# Side-chain replacements in a nanobody against an AsnC family regulator

The target is an AsnC family transcriptional regulator.

Target sequence: MTALDRIDLHLLAVLQTEGRITNAELAERVNLSPSACLRRLQRLEADQVVTGYAAQVDPLAVGLGLQAFVRVQLVKHEAEVIERFVERVNGWDEVVACHALTGDMDYLLHVYVADLADFSRFLLDRLLNAAGVADVNSSFVLRTVKRSPSLPLPRAENPPSPSHNVAGNRR

Starting nanobody, numbered sequentially along the chain: DVQLQESGGGLVQAGGSLRLSCAASGSILDLIMVGWWRQAPGKEREFVARILLSDDIALADSVKGRFTISIDSAENTLALQMNRLKPEDTAVYYCFAFNFSIYWGQGTQVTVSS

Computed backbone of the complex, before any changes:
């Protein structure tokens, strides 16, 4: 994997907010020829620095009115118990993310369902019916205060003059 | 935290009836969901019945028509009326509640003899 330079970071910064930008527009933004821009983008994709492109969908507009974070503790940390739990979670469409965590709980599930009745079905039919689940703690999202499509990239924008290099080395 | 305590288990002949009761430390009507699970020796636990938001009832297919779940708000208890009991109903029965966390009772043994 080739190290990222400032131009690569600028490309990523633009793409994180404008996924449908044309190559011509992107090249203009980062001061490259269209061919040089395309080669860089293709390398970033091939190296899996850019892992994909996807639309952002409003959950309420598609009828997903309840969002929850569900913390799960397993009874044992043996490979068989973990493998079965992970396999089952990967099959649950209601779960859009599942993270193994440090601390007192083993997993954090990010869940979207239509309403409380659907959440009860998810809880009873999927989560509590899965072998190895010892404890569950849920938090329902009351309001989303911040949602960012972008990672905090280092120096992704090229400001009009990073002054520390100019100020410290004027000779 | 919610404390749950079951009572009413015991030995009964096949075809008989039992009524389980579950007392809660706080108001049952404040809980999002309450219900019953059971676990037979050597088997995984099995959902039996639940009440969601005090009035939306669901029962497992294996007990539909034989078991009834209810809340007695005056006594602040959850009940499971079990009729036409079969040997297959033999298990430890656990009261459970969901109010963002899962809470379990300690269980009461039900034994159905043939």

All structures and binding effects in this document are inferred by computation rather than observed.

## Trial 1

Q: R50K in the binder's CDR2 with S101T in CDR3: good idea or bad idea for binding?

A: Neither, really. Predicted binding holds steady. K50 keeps arginine's contact with target L124 and adds a hydrogen bond to target S120, while T101 preserves serine's hydrogen bond to target N137. Binder L53 loses touch with target L116. Both replacements conserve the original chemistry, which may explain the tie. The starting design remains the incumbent, the best design so far.

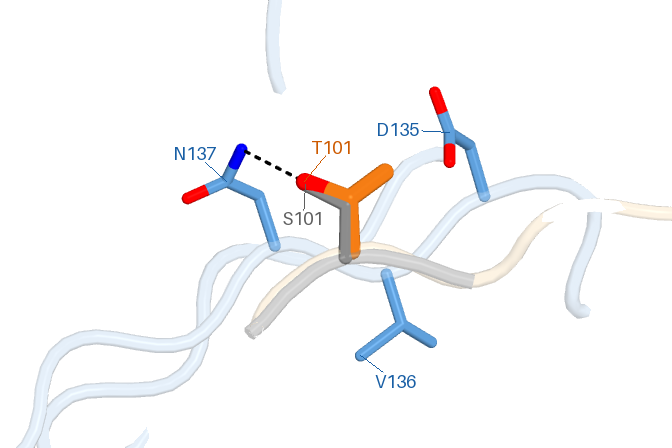
S101T near target D135, V136 and N137, with the old side chain gray, the new one orange and target residues blue. Throughout, dashed lines are the polar contacts of just the one model drawn; the text goes by what most predictions agree on, which may be fewer bonds.

## Trial 2

Q: Do F96I and F98S, both in CDR3, make the binder stick better?

A: No, predicted binding is far worse. In the incumbent, F96 rests against target L124, and F98 against target F119, L123, S138 and F140. The variant cannot be placed reliably, so its contacts are unknown. Removing both rings probably leaves this largely hydrophobic surface poorly covered.

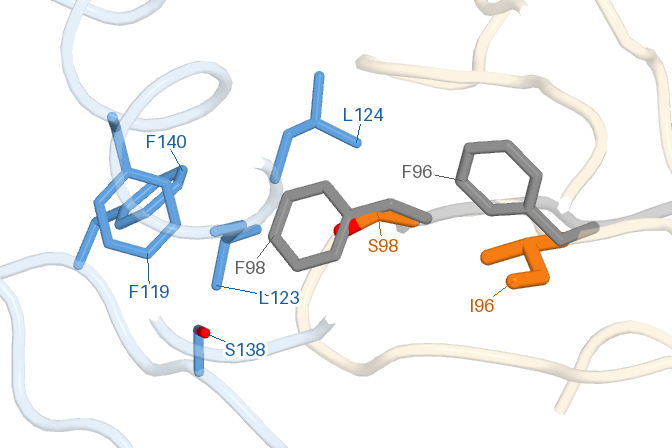
F98S and F96I with target F119, L123, L124, S138 and F140.

## Trial 3

Q: Do L52I in CDR2 and F100H in CDR3 improve recognition of the target?

A: No, modelled recognition worsens sharply. I52 keeps target L116 and A117 but loses S120. Like phenylalanine, H100 touches target F140 and pairs backbone to backbone with target S138, but a further hydrogen bond to that backbone replaces the packing against S138. Lost packing at either site may outweigh the new bond.

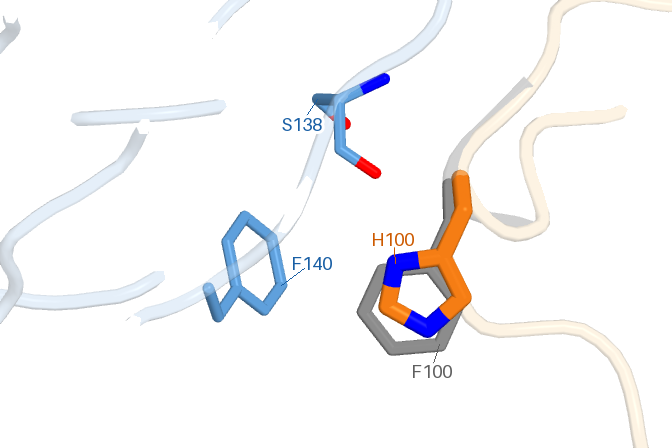
F100H beside target S138 and F140.

## Trial 4

Q: Is binding worse or better with F100I alone?

A: Much worse, by prediction, and no dependable binding arrangement emerges. Binder F100 lies against S138 and F140 on a target strand. Isoleucine is also hydrophobic, so the loss suggests that the shape of the flat ring matters.

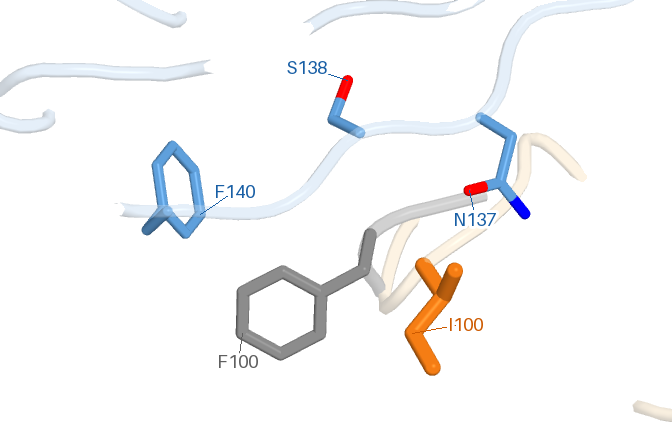
F100I near target N137, S138 and F140.

## Trial 5

Q: True or false: F100G with I102F, both in CDR3, changes binding very little.

A: False; computed binding deteriorates. G100 retains the backbone hydrogen bond to target S138 but has no side chain to cover S138 and F140. F102 adds target L124 and V136 to isoleucine's contacts with L123 and L128, yet loses the backbone bond to V136. Elsewhere, binder R50 comes near the like-charged target R121, and binder L53 leaves target L116. Any of these losses or the repulsion could contribute.

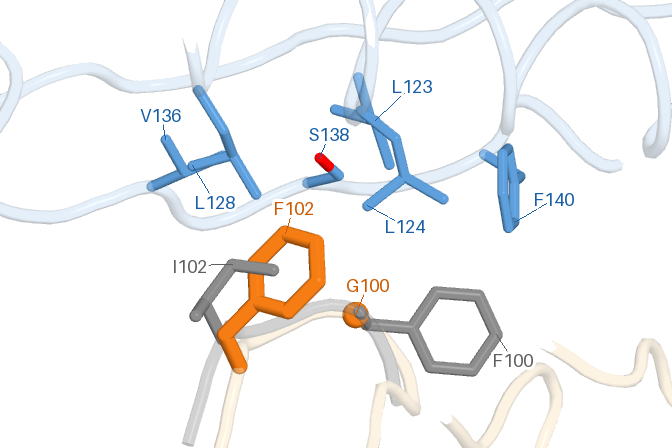
I102F and F100G with target L123, L124, L128, V136, S138 and F140.

## Trial 6

Q: Is L53N, in CDR2, a good idea or a bad one?

A: A good idea: predicted affinity rises. Leucine sits against target L116, whereas asparagine only grazes it, so the contacts do not explain the gain. Perhaps the position is exposed enough to prefer a polar side chain. The L53N design becomes the incumbent.

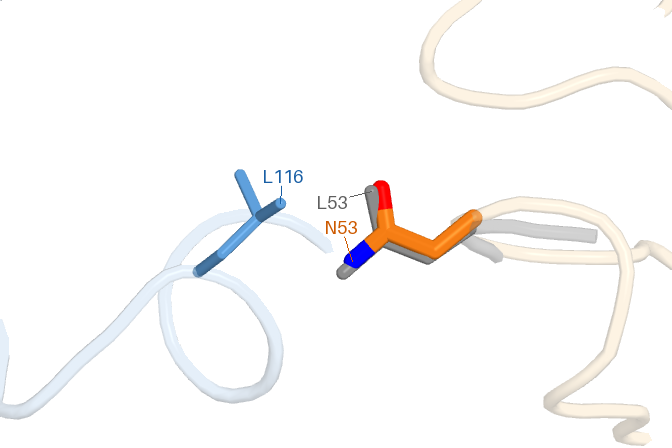
L53N beside target L116.

## Trial 7

Q: Would I32L in CDR1 together with F100E help the binder hold on?

A: No, binding is expected to be much weaker. I32 rests against target L116, but L32 merely brushes L116 and F140. E100 keeps the backbone bond to target S138 and loses the ring's packing against S138 and F140. A carboxylate is probably a poor neighbour for F140, though either replacement may be responsible.

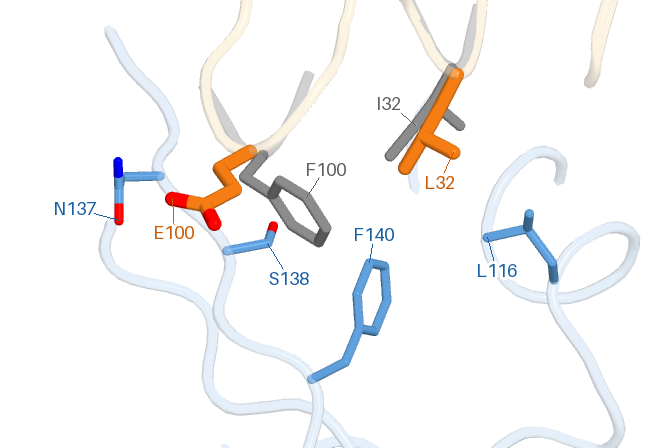
F100E and I32L with target L116, N137, S138 and F140.

## Trial 8

Q: Do I32W and I102W confer improved recognition?

A: No, predicted recognition falls steeply, leaving no trustworthy model of the complex. In the incumbent, I32 meets target L116, while I102 nestles against target L123, L128 and V136 and bonds to the V136 backbone. Tryptophan may be too bulky for one or both sites.

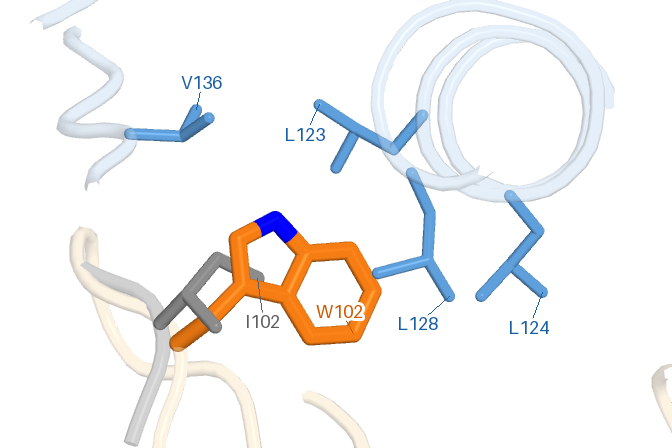
I102W among target L123, L124, L128 and V136.

## Trial 9

Q: Is binding worse or better with I102L?

A: Neither; it is about the same in the prediction. Leucine gives up target L123 but keeps L128, V136 and the backbone bond to V136. An aliphatic side chain of the same size appears sufficient here. The incumbent keeps I102.

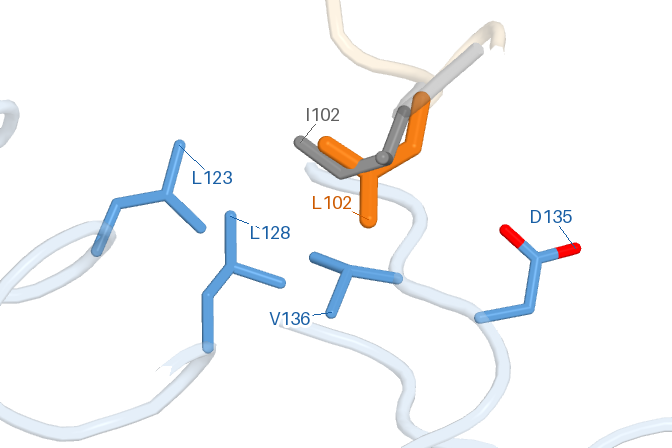
I102L with target L123, L128, D135 and V136.

## Trial 10

Q: True or false: F96Y with F100W makes little difference to binding.

A: False; predicted binding deteriorates greatly, and the binder's placement becomes uncertain. The incumbent's F96 touches target L124, and its F100 covers target S138 and F140. Both positions stay aromatic, so the added hydroxyl, the larger ring or both may fit badly.

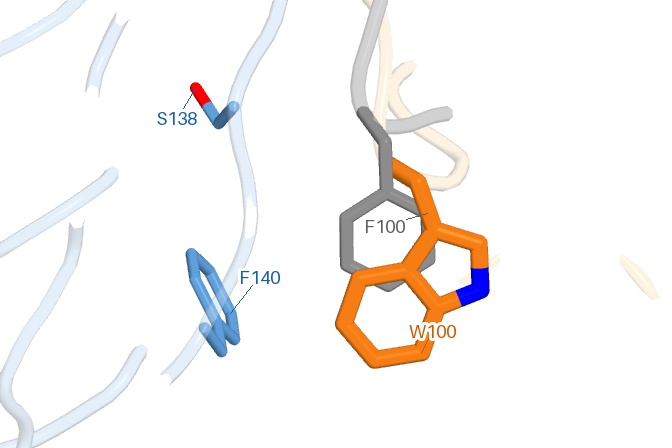
F100W beside target S138 and F140.

## Trial 11

Q: F100T with S101R: good idea or bad idea?

A: Bad idea; modelled binding drops. T100 keeps the backbone bond to target S138 and still touches F140, but no longer packs against S138. R101 forms a salt bridge with target D135 and leans on N137, giving up serine's hydrogen bond to it. The new charge pair apparently cannot repay what is lost.

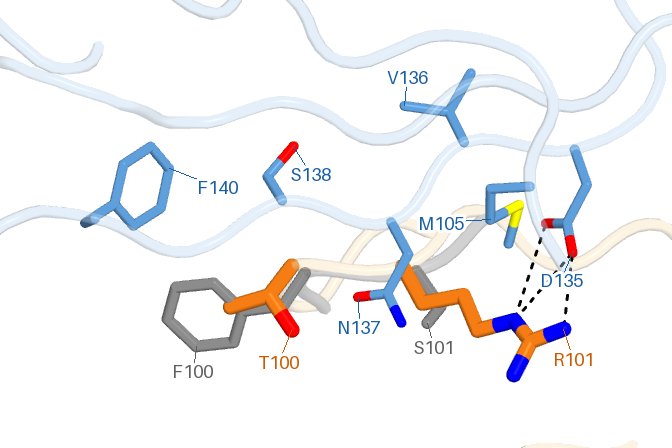
F100T and S101R with target M105, D135, V136, N137, S138 and F140.

## Trial 12

Q: Does I32F make the binder stick better?

A: No, it makes predicted binding far worse. Phenylalanine touches target L116 just as isoleucine does, so the contacts offer no explanation. Since the designs carrying leucine or tryptophan here also fare badly, CDR1 may depend on isoleucine's particular branched shape.

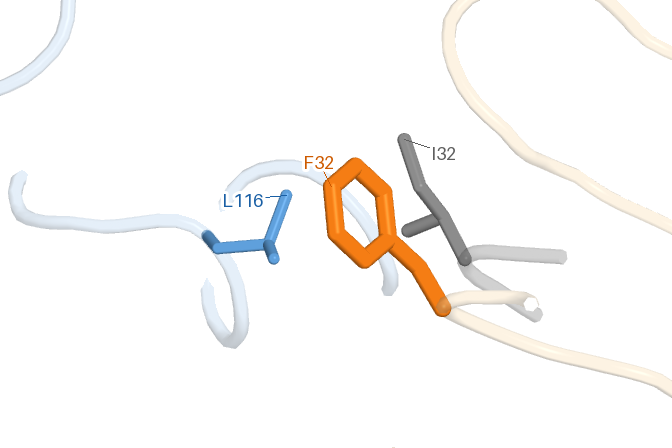
I32F beside target L116.

## Trial 13

Q: Is recognition improved by L52Y with F100L?

A: No, computed recognition is far poorer, with no convincing fit to the target. The incumbent's L52 lies against target L116, A117 and S120, where tyrosine may be too large. Leucine at binder position 100 removes the ring that covers target S138 and F140. The two effects cannot be separated.

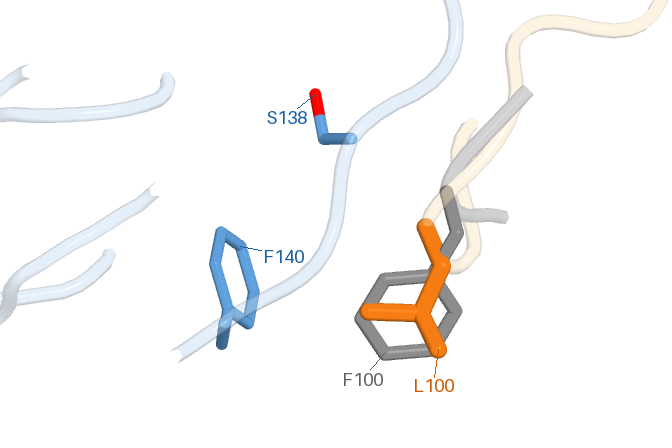
F100L near target S138 and F140.

## Trial 14

Q: Is binding worse or better with F100I, now that the incumbent carries N53?

A: Far worse, the model predicts, and again the complex is unresolved. The CDR2 replacement does not appear to lessen the binder's reliance on F100 against target S138 and F140.

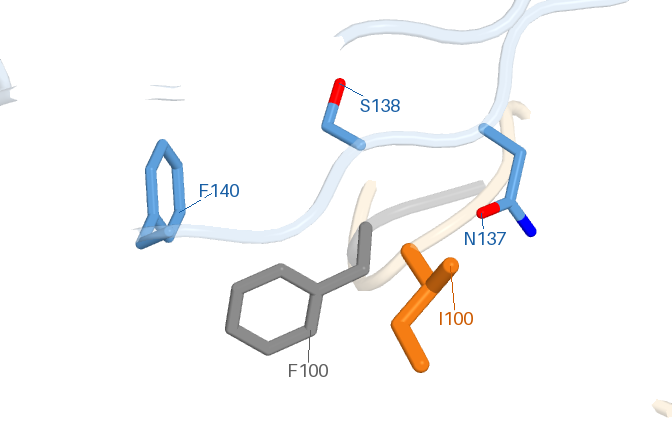
F100I with target N137, S138 and F140.

## Trial 15

Q: True or false: M33I in CDR1 with F98Y in CDR3 leaves binding nearly unchanged.

A: False; predicted binding improves. I33 keeps methionine's contact with target S120 but releases L124. Y98 still lies against target F119 and L123, and trades packing against S138 and F140 for a hydrogen bond to S138. Binder F100 also gains a hydrogen bond from its backbone to S138, and binder I102 now reaches target D135.

Tyrosine plausibly suits this boundary between hydrophobic helix residues and a polar strand residue, but neither replacement is tested alone. Both join N53 in the new incumbent.

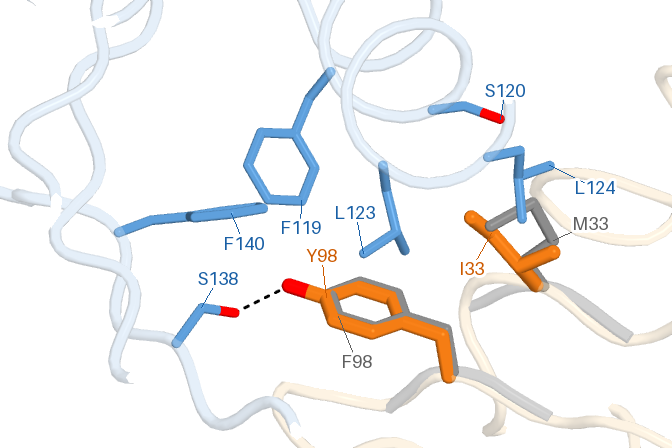
F98Y and M33I with target F119, S120, L123, L124, S138 and F140.

## Trial 16

Q: Is F100V with I102Y a good or a bad idea?

A: A bad one; predicted binding drops sharply and no credible complex is found. The incumbent's F100 and I102 bond to the target backbone at S138 and V136, with F100 covering S138 and F140, and I102 touching L128, D135 and V136. Losing one ring and crowding in another may unsettle this strand pairing.

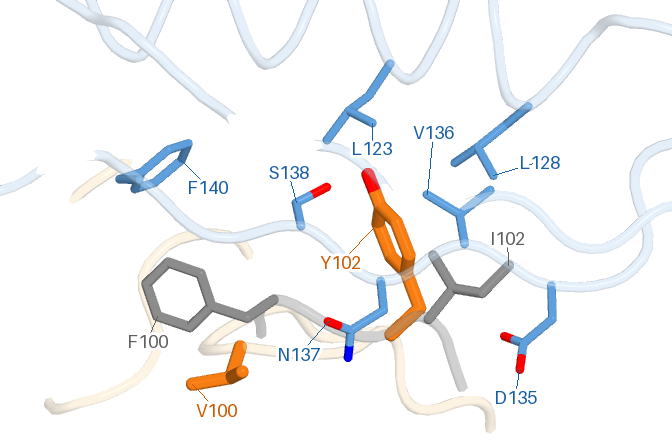
I102Y and F100V with target L123, L128, D135, V136, N137, S138 and F140.

## What this target wants from a binder

The best design carries M33I, L53N and F98Y. It is predicted to bind far better than the start, and its interface is modelled with confidence.

Final sequence: DVQLQESGGGLVQAGGSLRLSCAASGSILDLIIVGWWRQAPGKEREFVARILNSDDIALADSVKGRFTISIDSAENTLALQMNRLKPEDTAVYYCFAYNFSIYWGQGTQVTVSS

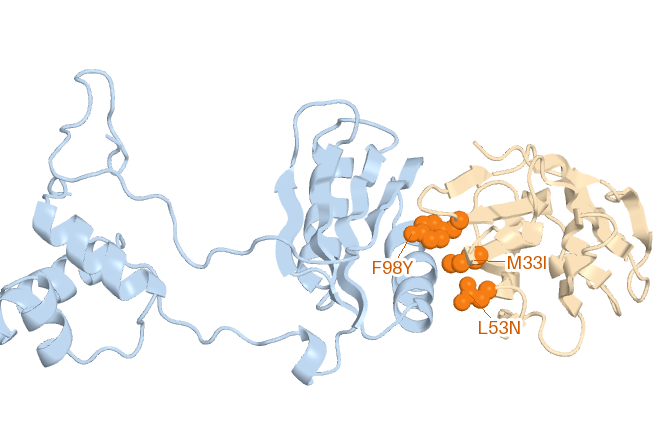
The final complex, with the target pale blue, the binder pale orange and side chains that differ from the start as orange spheres.

The predictions favor a CDR3 that pairs with the target strand, through backbone bonds from binder F100 to S138 and from binder I102 to V136. They favor phenylalanine at 100: every design replacing it fares worse, although only isoleucine is tested alone. Position 102 accepts isoleucine or leucine, while serine or threonine at 101 supplies a hydroxyl for target N137.

Against the target's helical surface, the favored binder is mostly hydrophobic. Its I32 and L52 meet target L116, I33 meets S120, and F96 joins framework W37 over L124 and L128. Framework F47 and CDR2 R50 also touch target L124, and framework R45 hydrogen bonds to the backbone of target L128 and V133. Polar groups suit selected positions: asparagine at binder 53 and, alongside I33, tyrosine at 98 reaching target S138.

The predictions argue against phenylalanine at binder 32 and, less directly, against aromatic rings at 52 or 102 and removing both rings at 96 and 98. They also discourage giving up the F100 ring, even in a design that gains a hydrogen bond or salt bridge.